The residue to get your bearings from is the glutamate that ends the target sequence, an acidic side chain next to a patch of leucines. The target is the core-binding domain of the tyrosine recombinase XerC from Brucella suis biovar 1, and the binder is a nanobody.

Target: ADLAAAREEWLKSLKTMRRLSDNTLIAYERDTRQFLQFLTGHLGEPPSLKEIGNLRIADLRSFLANRRNDGAGARTLGRGLAGVRSLLRHLE

Starting binder: QLQLVESGGGLVQAGGSMRLSCAASRNLLLYTMGWHRQAPGKQRELVAKIAIDRTEYADSVKGRFTISRDNTKNTVYLQMNSLKVEDTAVYYCAAFSFAEGKNYWGQGTQVTVSS

Co-folded model of the target and the binder:
């Protein structure tokens, strides 16, 4: 299974349903793209749904630490995961 | 609603074996599933957890306990071998949702290991 394809389908469904503000959709697209890019670098290959299912808290912590180094404050850690959580809910 | 129901507990002699089951009301493929236990007067502690196929065990049970899952049955198992009196506890099934950032818990099943 291709996680990138699942992400594109998820984004399409969010846009079609029009339940979210434009700013939120922009953030979700950015955050999940960066998350997949992080995982690809971490794994050495694009992540599959199996790798998503094998996530651990340390993986999320590492992703958030990278975001923090790019200027995100500690207070945004939960918000920095909102898009990732929405994608995971879609896949669950 | 997510529901977790443990079964398979009971009384067993030291040195014996027992298998616990945790049936989920729906597919939990992307959840990290686990078994925790709580002995009288002690804090609940992790025993084992399993994602899709990545497993982790408490040191006290390594080599004796095996966690596994059957996603076609929405069921997680804990095979407990070489049981000791100190394994006596209420065993709880847990499902961790990364999407919600929280555990869902079963009601627990009693395991009693007699000498």
């Amino acid at each position: 299974a291709d996680l990138a394809a699942a992400r594109e389908e998820w984004l399409k469904s969010l846009k079609t349903m029009r339940r979210l503000s434009d700013n939120t959709l922009i953030a979700y697209e950015r955050d999940t793209r960066q998350f997949l890019q992080f995982l690809t670098g971490h794994l050495g290959e694009p992540p599959s749904l199996k790798e998503i299912g094998n996530l651990r808290i340390a993986d999320l912590r590492s992703f958030l630490a990278n975001r923090r180094n790019d200027g995100a404050g500690a207070r945004t850690l939960g918000r920095g995961l909102a898009g990732v959580r929405s994608l995971l809910r879609h896949l669950e | 609603q997510l529901q977790l129901v443990e079964s398979g507990g009971g009384l067993v002699q030291a040195g014996g074996s027992m298998r616990l089951s945790c049936a989920a009301s729906r597919n939990l493929l992307l959840y990290t599933m686990g078994w925790h236990r709580q002995a009288p007067g002690k804090q609940r502690e992790l025993v084992a957890k399993i994602a899709i196929d990545r497993t982790e065990y408490a040191d006290s049970v390594k080599g004796r306990f095996t966690i596994s899952r059957d996603n076609t049955k929405n069921t997680v198992y804990l095979q407990m071998n070489s049981l000791k009196v100190e394994d006596t506890a209420v065993y709880y099934c847990a499902a961790f949702s990364f999407a919600e950032g929280k555990n869902y818990w079963g009601q627990g099943t009693q395991v009693t290991v007699s000498s």

Every structure and binding effect here is computed rather than measured. Numbering runs sequentially along each chain, without an antibody scheme, and residues are the binder's unless marked as the target's.

At the start, CDR1 sits against target Leu91 and that glutamate, Glu92. CDR2 follows the target from Lys50 to Arg56, and CDR3 reaches target Ile57, Leu60 and Leu88. Each round mutates the best design so far, the incumbent.

## Round 1: position 30

Glutamate goes in place of Leu30, which rests against target Leu91 and Glu92. For this variant, predicted affinity declines sharply, and no reliable bound arrangement emerges. A negative charge probably suits neither the leucine nor the acid it would face.

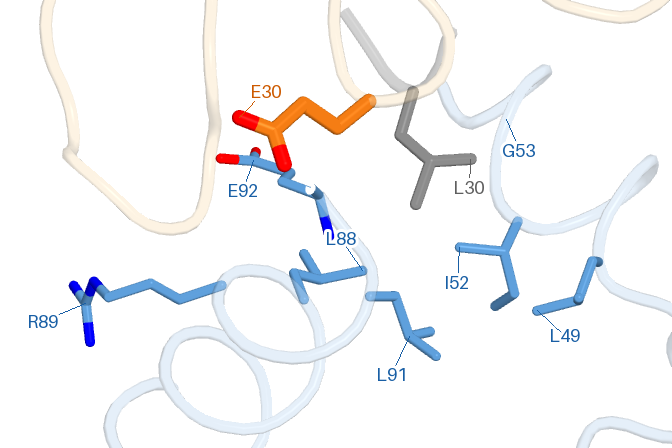
Glutamate in place of Leu30, overlaid on the earlier pose near target Leu91 and Glu92, with the old side chain gray, the new one orange and target residues blue. Here and below, any dashes link polar atoms that lie close in one sampled model; the text counts only contacts that most of the models share.

## Round 2: positions 51 and 97

Glycine goes in place of Ala51, which touches target Asn54, and proline in place of Ser97, which hydrogen-bonds to target Glu92. This form is predicted to grip far less tightly. Its placement is uncertain. Proline removes a hydroxyl and may bend CDR3, but the glycine could contribute too.

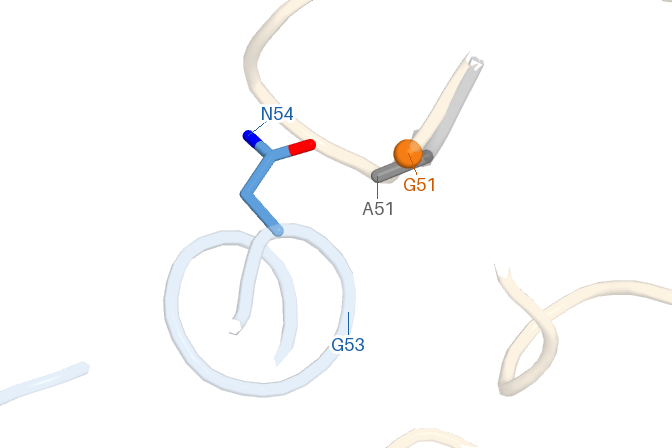
Glycine in place of Ala51, overlaid on the earlier pose beside target Gly53 and Asn54.

## Round 3: positions 29 and 98

Isoleucine goes in place of both Leu29, which has no lasting target contact, and Phe98, which covers target Leu55, Arg56, Ile57 and Leu60. Provided both are present, the hold is expected to tighten, and this becomes the incumbent.

Ile98 keeps those partners, adds target Leu88 and makes a backbone hydrogen bond to target Glu92, while Ile29 stays unengaged. Glu100 gains a salt bridge to target Arg89, and Leu30 trades target Glu92 for Gly53. A branched side chain may fit the hydrophobic patch better than a ring, though neither mutation is tested alone.

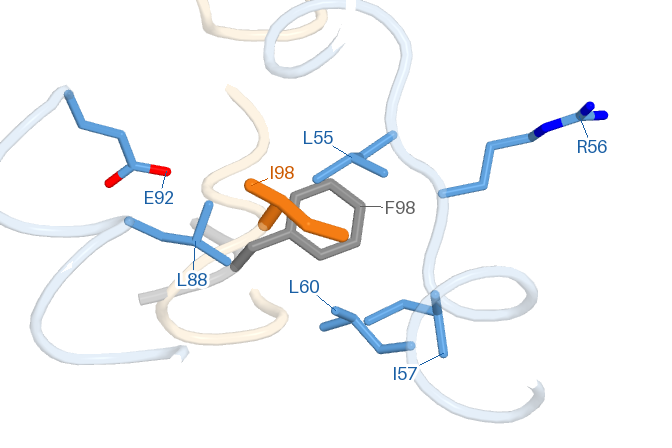
Isoleucine in place of Phe98, among target Leu55, Ile57, Leu60 and Leu88.

## Round 4: positions 97 and 100

Asparagine goes in place of Ser97, the partner of target Glu92, and aspartate in place of Glu100, the partner of target Arg89. After these mutations, the binder is predicted to bind much more loosely. No dependable complex forms in the model. Both changes stay polar but alter reach, which may matter for such directional contacts.

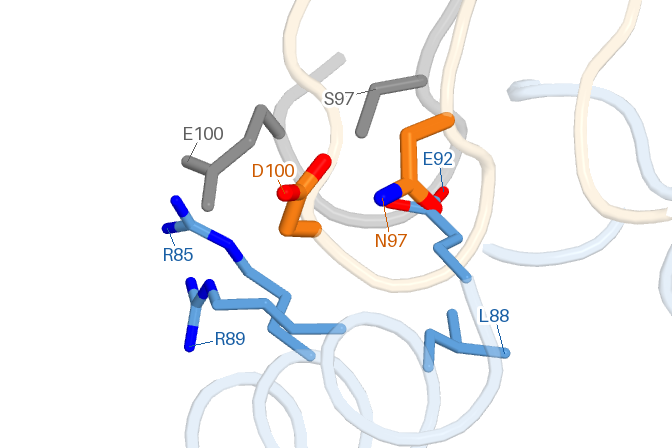
Asparagine in place of Ser97 and aspartate in place of Glu100, overlaid on the earlier pose near target Arg89 and Glu92.

## Round 5: positions 30 and 52

Isoleucine goes in place of Leu30, now against target Gly53 and Leu91. Asparagine goes in place of Ile52, which touches target Lys50 and Gly53 and bonds through its backbone to target Asn54. For this variant, computed affinity improves greatly, and both mutations carry forward.

Ile30 meets target Ile52, Leu91 and Glu92. Asn52 keeps the backbone bond and adds a hydrogen bond to the main chain of target Lys50. Ile29 now reaches that lysine and Thr32 bonds to the backbone of target Gly53, while Tyr31, Ile98 and Ala99 lose hydrogen bonds to target Glu92. Together, the mutations seem to seat CDR1 and CDR2 better along the target's exposed backbone.

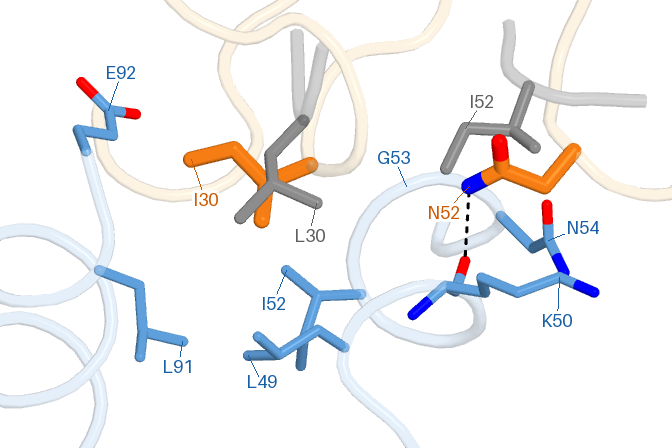
Isoleucine in place of Leu30 and asparagine in place of Ile52, with target Lys50, Ile52, Asn54 and Leu91.

## Round 6: positions 99 and 100

Tyrosine goes in place of Ala99, which lies on target Leu88 and Arg89, and tryptophan in place of Glu100, which pairs with that arginine. This form grips less tightly in the prediction.

Tyr99 reaches target Phe35, Ile52, Leu60, Val84 and Leu88, and Trp100 lies on target Arg85 and Arg89. However, Thr32 loses target Gly53 and Phe96 loses target Ile57. The added bulk may win local contacts by displacing the rest of the binder.

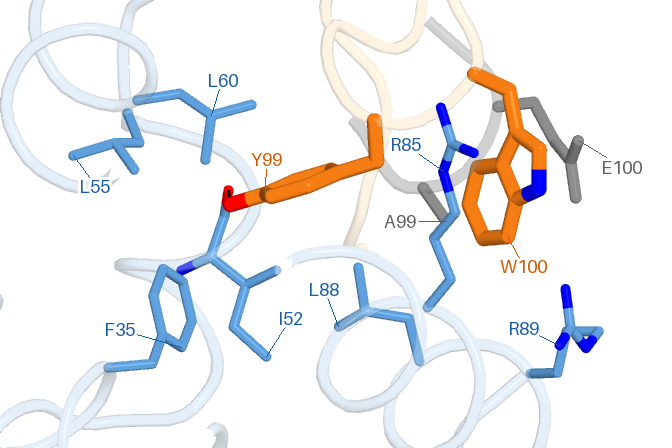
Tyrosine in place of Ala99 and tryptophan in place of Glu100, with target Phe35, Arg85, Leu88 and Arg89.

## Round 7: positions 51 and 52

Glycine goes in place of Ala51, against target Asn54, and aspartate in place of Asn52, bonded to the backbone of target Lys50. With both present, the modelled hold loosens. Asp52 forms a salt bridge with the lysine but loses the bond to its backbone, and Gly51 only grazes the target. The charge pair apparently cannot repay those losses.

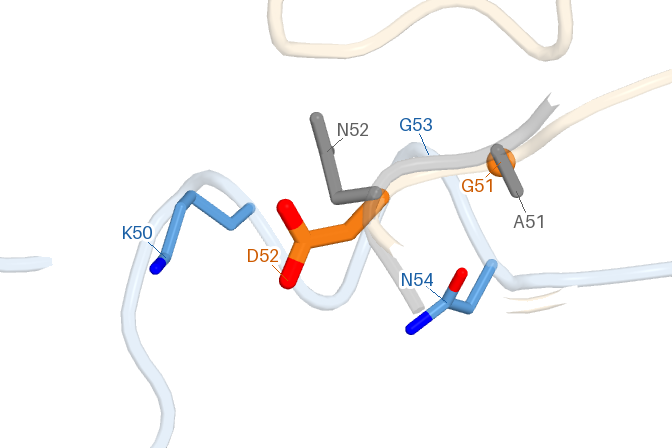
Glycine in place of Ala51 and aspartate in place of Asn52, with target Lys50, Gly53 and Asn54.

## Round 8: positions 54 and 100

Lysine goes in place of Arg54, which bonds to the backbone of target Asn54 and lies against target Arg56. Glutamine goes in place of Glu100, salt-bridged to target Arg89. Afterward, predicted binding is much looser.

Lys54 has no stable contact, Gln100 holds the arginine with a neutral hydrogen bond, and Lys49 comes near the like-charged target Arg56. Positive charge alone seems not to reproduce what Arg54 does, although the two effects cannot be separated.

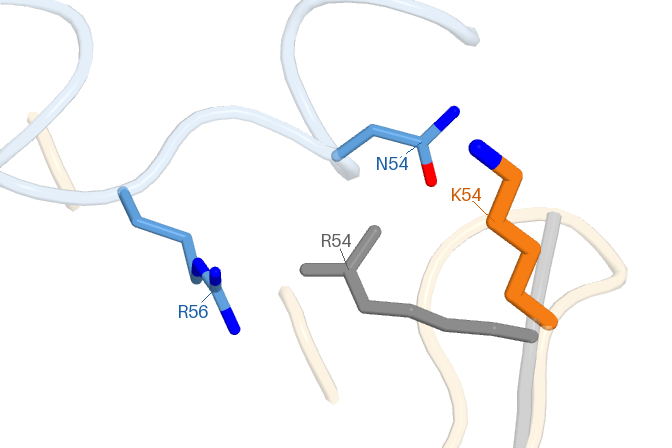
Lysine in place of Arg54, near target Asn54 and Arg56.

## Round 9: positions 29 and 30

Tyrosine goes in place of Ile29, on target Leu49 and Lys50, and threonine in place of Ile30, on target Ile52, Leu91 and Glu92. For this variant, predicted affinity declines steeply. Tyr29 keeps both neighbors, but Thr30 retains only target Ile52, so lost hydrophobic contact is a plausible cause.

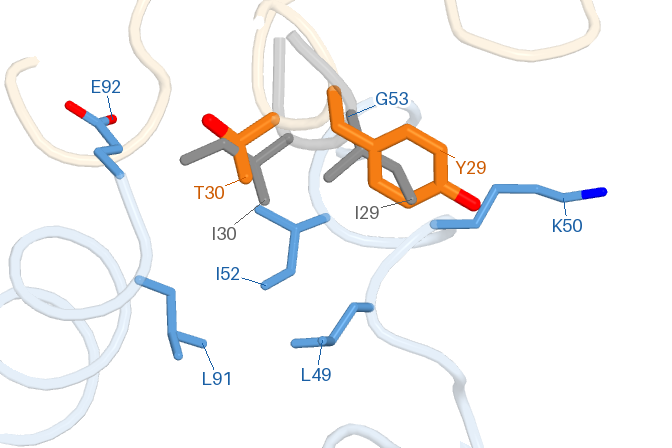
Tyrosine in place of Ile29 and threonine in place of Ile30, with target Leu49, Lys50, Ile52 and Leu91.

## Round 10: positions 29 and 53

Threonine goes in place of Ile29, on target Leu49 and Lys50, and glutamine in place of Asp53, which hydrogen-bonds to target Asn54 near target Glu51. This form is expected to grip far less tightly. Thr29 keeps its partners, while Gln53 hardly meets the target. Losing the hydrogen bonds may outweigh any relief from repulsion between the acids.

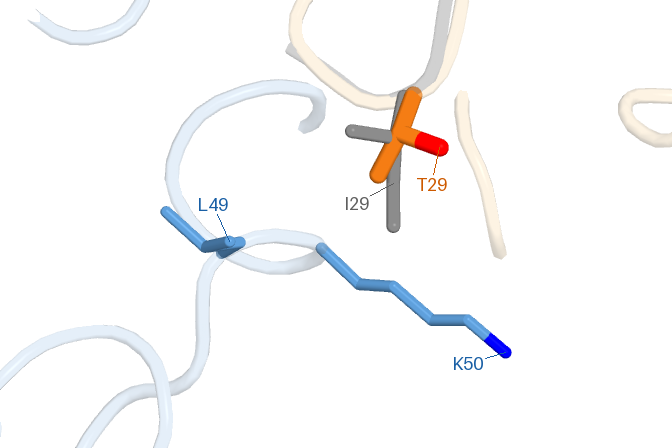
Threonine in place of Ile29, beside target Leu49 and Lys50.

## Round 11: position 96

Glutamate goes in place of Phe96, which leans on target Ile57. With it present, the predicted hold loosens drastically, leaving no trustworthy placement. Presumably a carboxylate is a poor substitute for a ring against that nonpolar side chain.

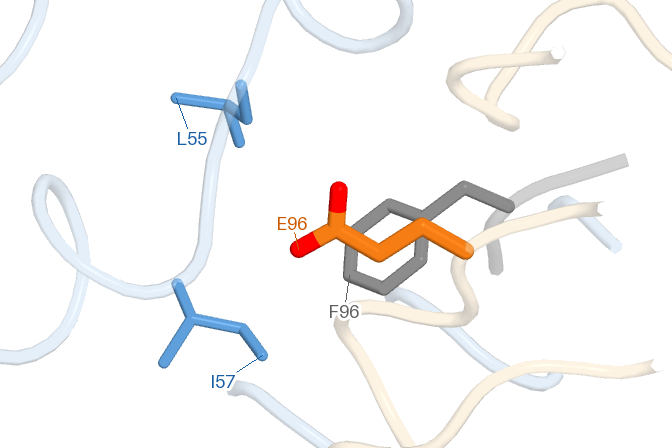
Glutamate in place of Phe96, near target Leu55 and Ile57.

## Round 12: positions 31 and 32

Glutamate goes in place of Tyr31, against target Glu92, and serine in place of Thr32, bonded to the backbone of target Gly53. After these mutations, modelled binding is much looser and the pose is unresolved. Since serine keeps a hydroxyl, repulsion between the glutamates is the likelier suspect, though unproven.

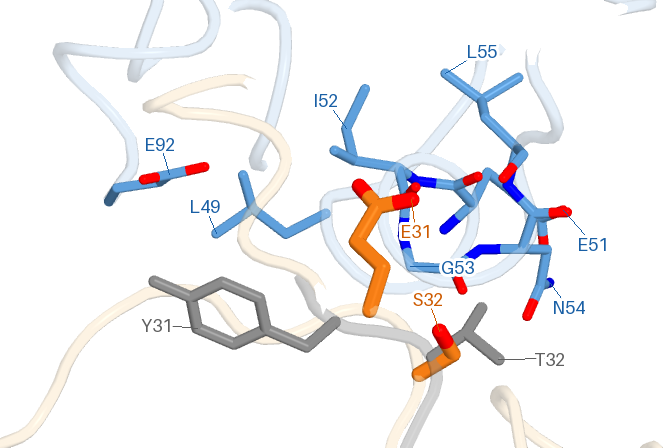
Glutamate in place of Tyr31 and serine in place of Thr32, overlaid on the earlier pose near target Gly53 and Glu92.

## Round 13: positions 26 and 30

Lysine goes in place of Arg26, bonded to the backbone of target Glu92, and tryptophan in place of Ile30, against target Ile52, Leu91 and Glu92. For this variant, computed affinity falls sharply, with no convincing complex. Tryptophan may be too large here, and lysine may miss the arginine's bond.

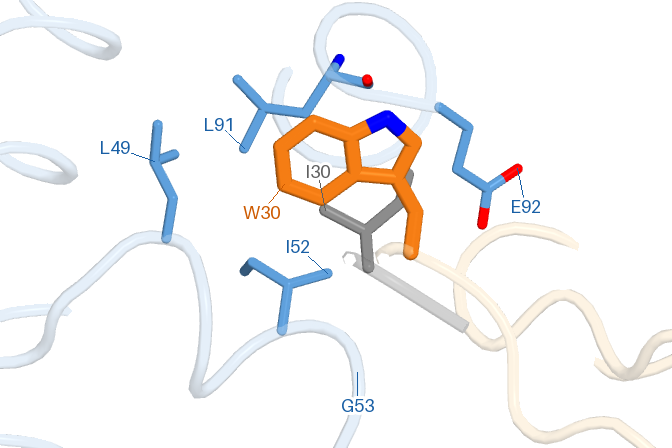
Tryptophan in place of Ile30, near target Ile52, Leu91 and Glu92.

## Round 14: positions 54 and 104

Glutamate goes in place of Arg54, which engages target Asn54 and Arg56, and asparagine in place of Tyr104, which brushes target Glu92. This form is predicted to grip less tightly.

Despite its opposite charge, Glu54 only skims target Arg56. Asn104 makes no consistent contact, though Asp53 gains a salt bridge to target Lys50. As in round 8, losing the bond from Arg54 to the target backbone may be costly.

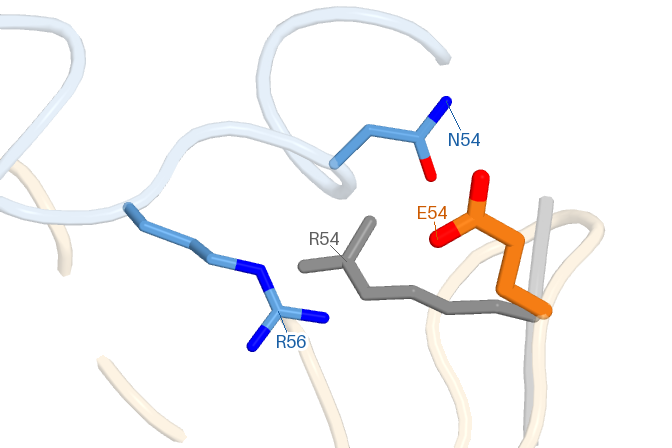
Glutamate in place of Arg54, near target Asn54 and Arg56.

## Round 15: position 56

Arginine goes in place of Glu56, a CDR2 residue in marginal contact with target Arg56. Provided it is present, the hold is expected to loosen greatly. The new arginine finds no regular partner. Direct contacts do not explain so large a loss, but longer-range repulsion might.

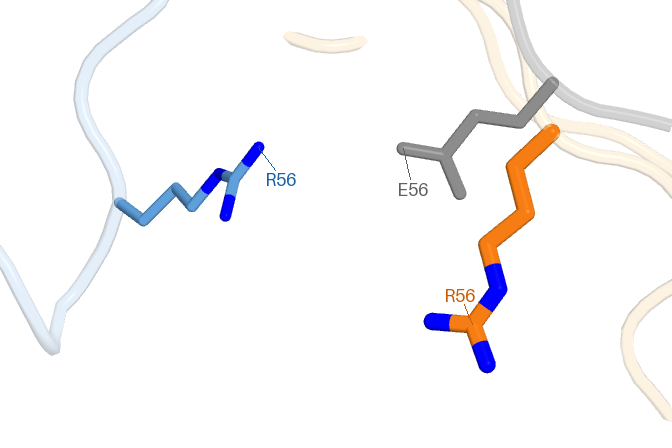
Arginine in place of Glu56, near target Arg56.

## Round 16: position 100

Tyrosine goes in place of Glu100, the salt-bridge partner of target Arg89. After this mutation, the binder is predicted to bind tighter and becomes the incumbent.

Tyr100 lies against both target Arg89 and Glu92, and Tyr104 gains a hydrogen bond to the latter. A neutral ring may suit this oppositely charged pair better than an acid does. The earlier tryptophan and glutamine came with other mutations, so neither tests that idea cleanly.

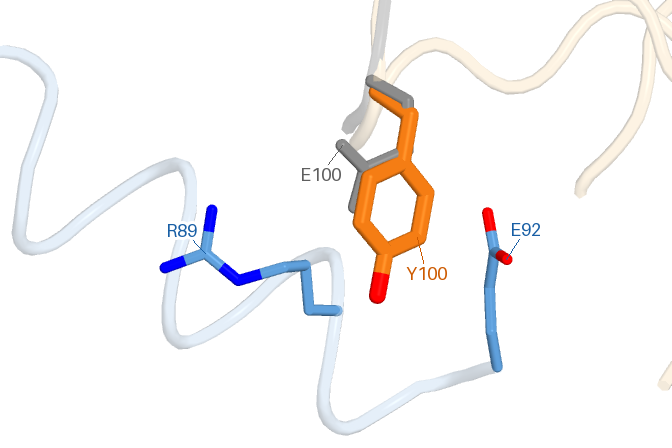
Tyrosine in place of Glu100, with target Arg89 and Glu92.

## Round 17: position 97

Arginine goes in place of Ser97, hydrogen-bonded to target Glu92. For this variant, predicted affinity declines severely, and the binder cannot be placed reliably. The charges look complementary, but there is probably room only for something small, consistent with the proline and asparagine variants.

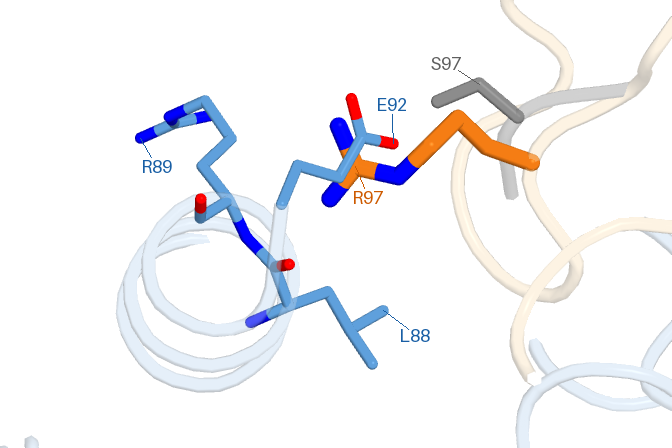
Arginine in place of Ser97, overlaid on the earlier pose near target Leu88, Arg89 and Glu92.

## Round 18: position 51

Tyrosine goes in place of Ala51, which touches target Asn54. This form is modelled to grip about as tightly, so the incumbent stays. Tyr51 adds contact with target Arg56 while Ile98 loses target Leu88, and the two changes may cancel.

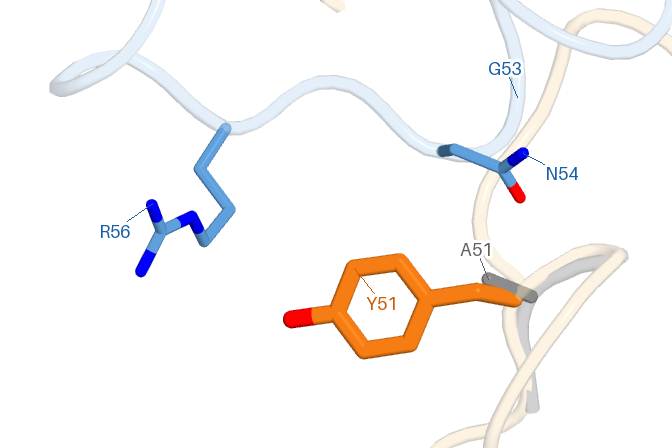
Tyrosine in place of Ala51, with target Gly53, Asn54 and Arg56.

## What the target wants

The best design is the one from round 16, predicted to bind far better than the start. Its new residues are Ile29, Ile30, Asn52, Ile98 and Tyr100.

Final binder: QLQLVESGGGLVQAGGSMRLSCAASRNLIIYTMGWHRQAPGKQRELVAKIANDRTEYADSVKGRFTISRDNTKNTVYLQMNSLKVEDTAVYYCAAFSIAYGKNYWGQGTQVTVSS

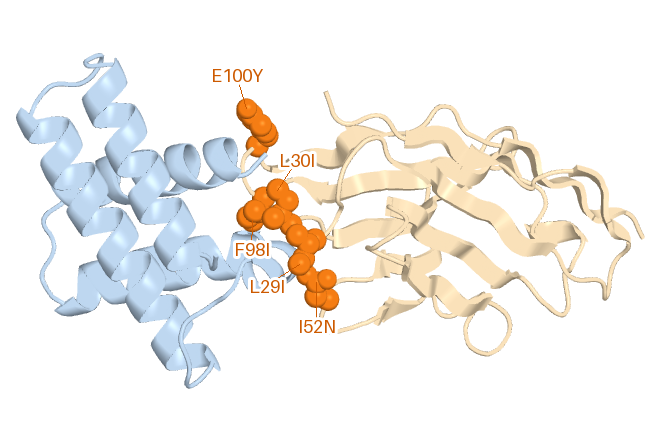
The whole final complex, with the target pale blue, the binder pale orange and side chains that differ from the start as orange spheres.

The predictions favor medium-sized, branched hydrophobic side chains at binder position 30, against target Ile52 and Leu91, and at 98, among target Leu55, Ile57, Leu60 and Leu88. Aromatic rings suit position 96, on target Ile57, and position 100, across target Arg89 and Glu92. They also favor hydrogen bonds along the target stretch from Lys50 to Asn54, largely to its backbone, supplied by Thr32, Asn52, Asp53 and Arg54. Ser97 and Tyr104 provide polar partners for target Glu92.

They disfavor acids at positions 30 and 96, and probably 31, as well as arginine at 56 or 97. Keeping 99 small looks prudent, while 51 accepts a ring without benefit. Preferences drawn from paired mutations are tentative, but across these predictions an extra salt bridge or a larger side chain is no guarantee of improvement when existing packing or backbone hydrogen bonds are lost.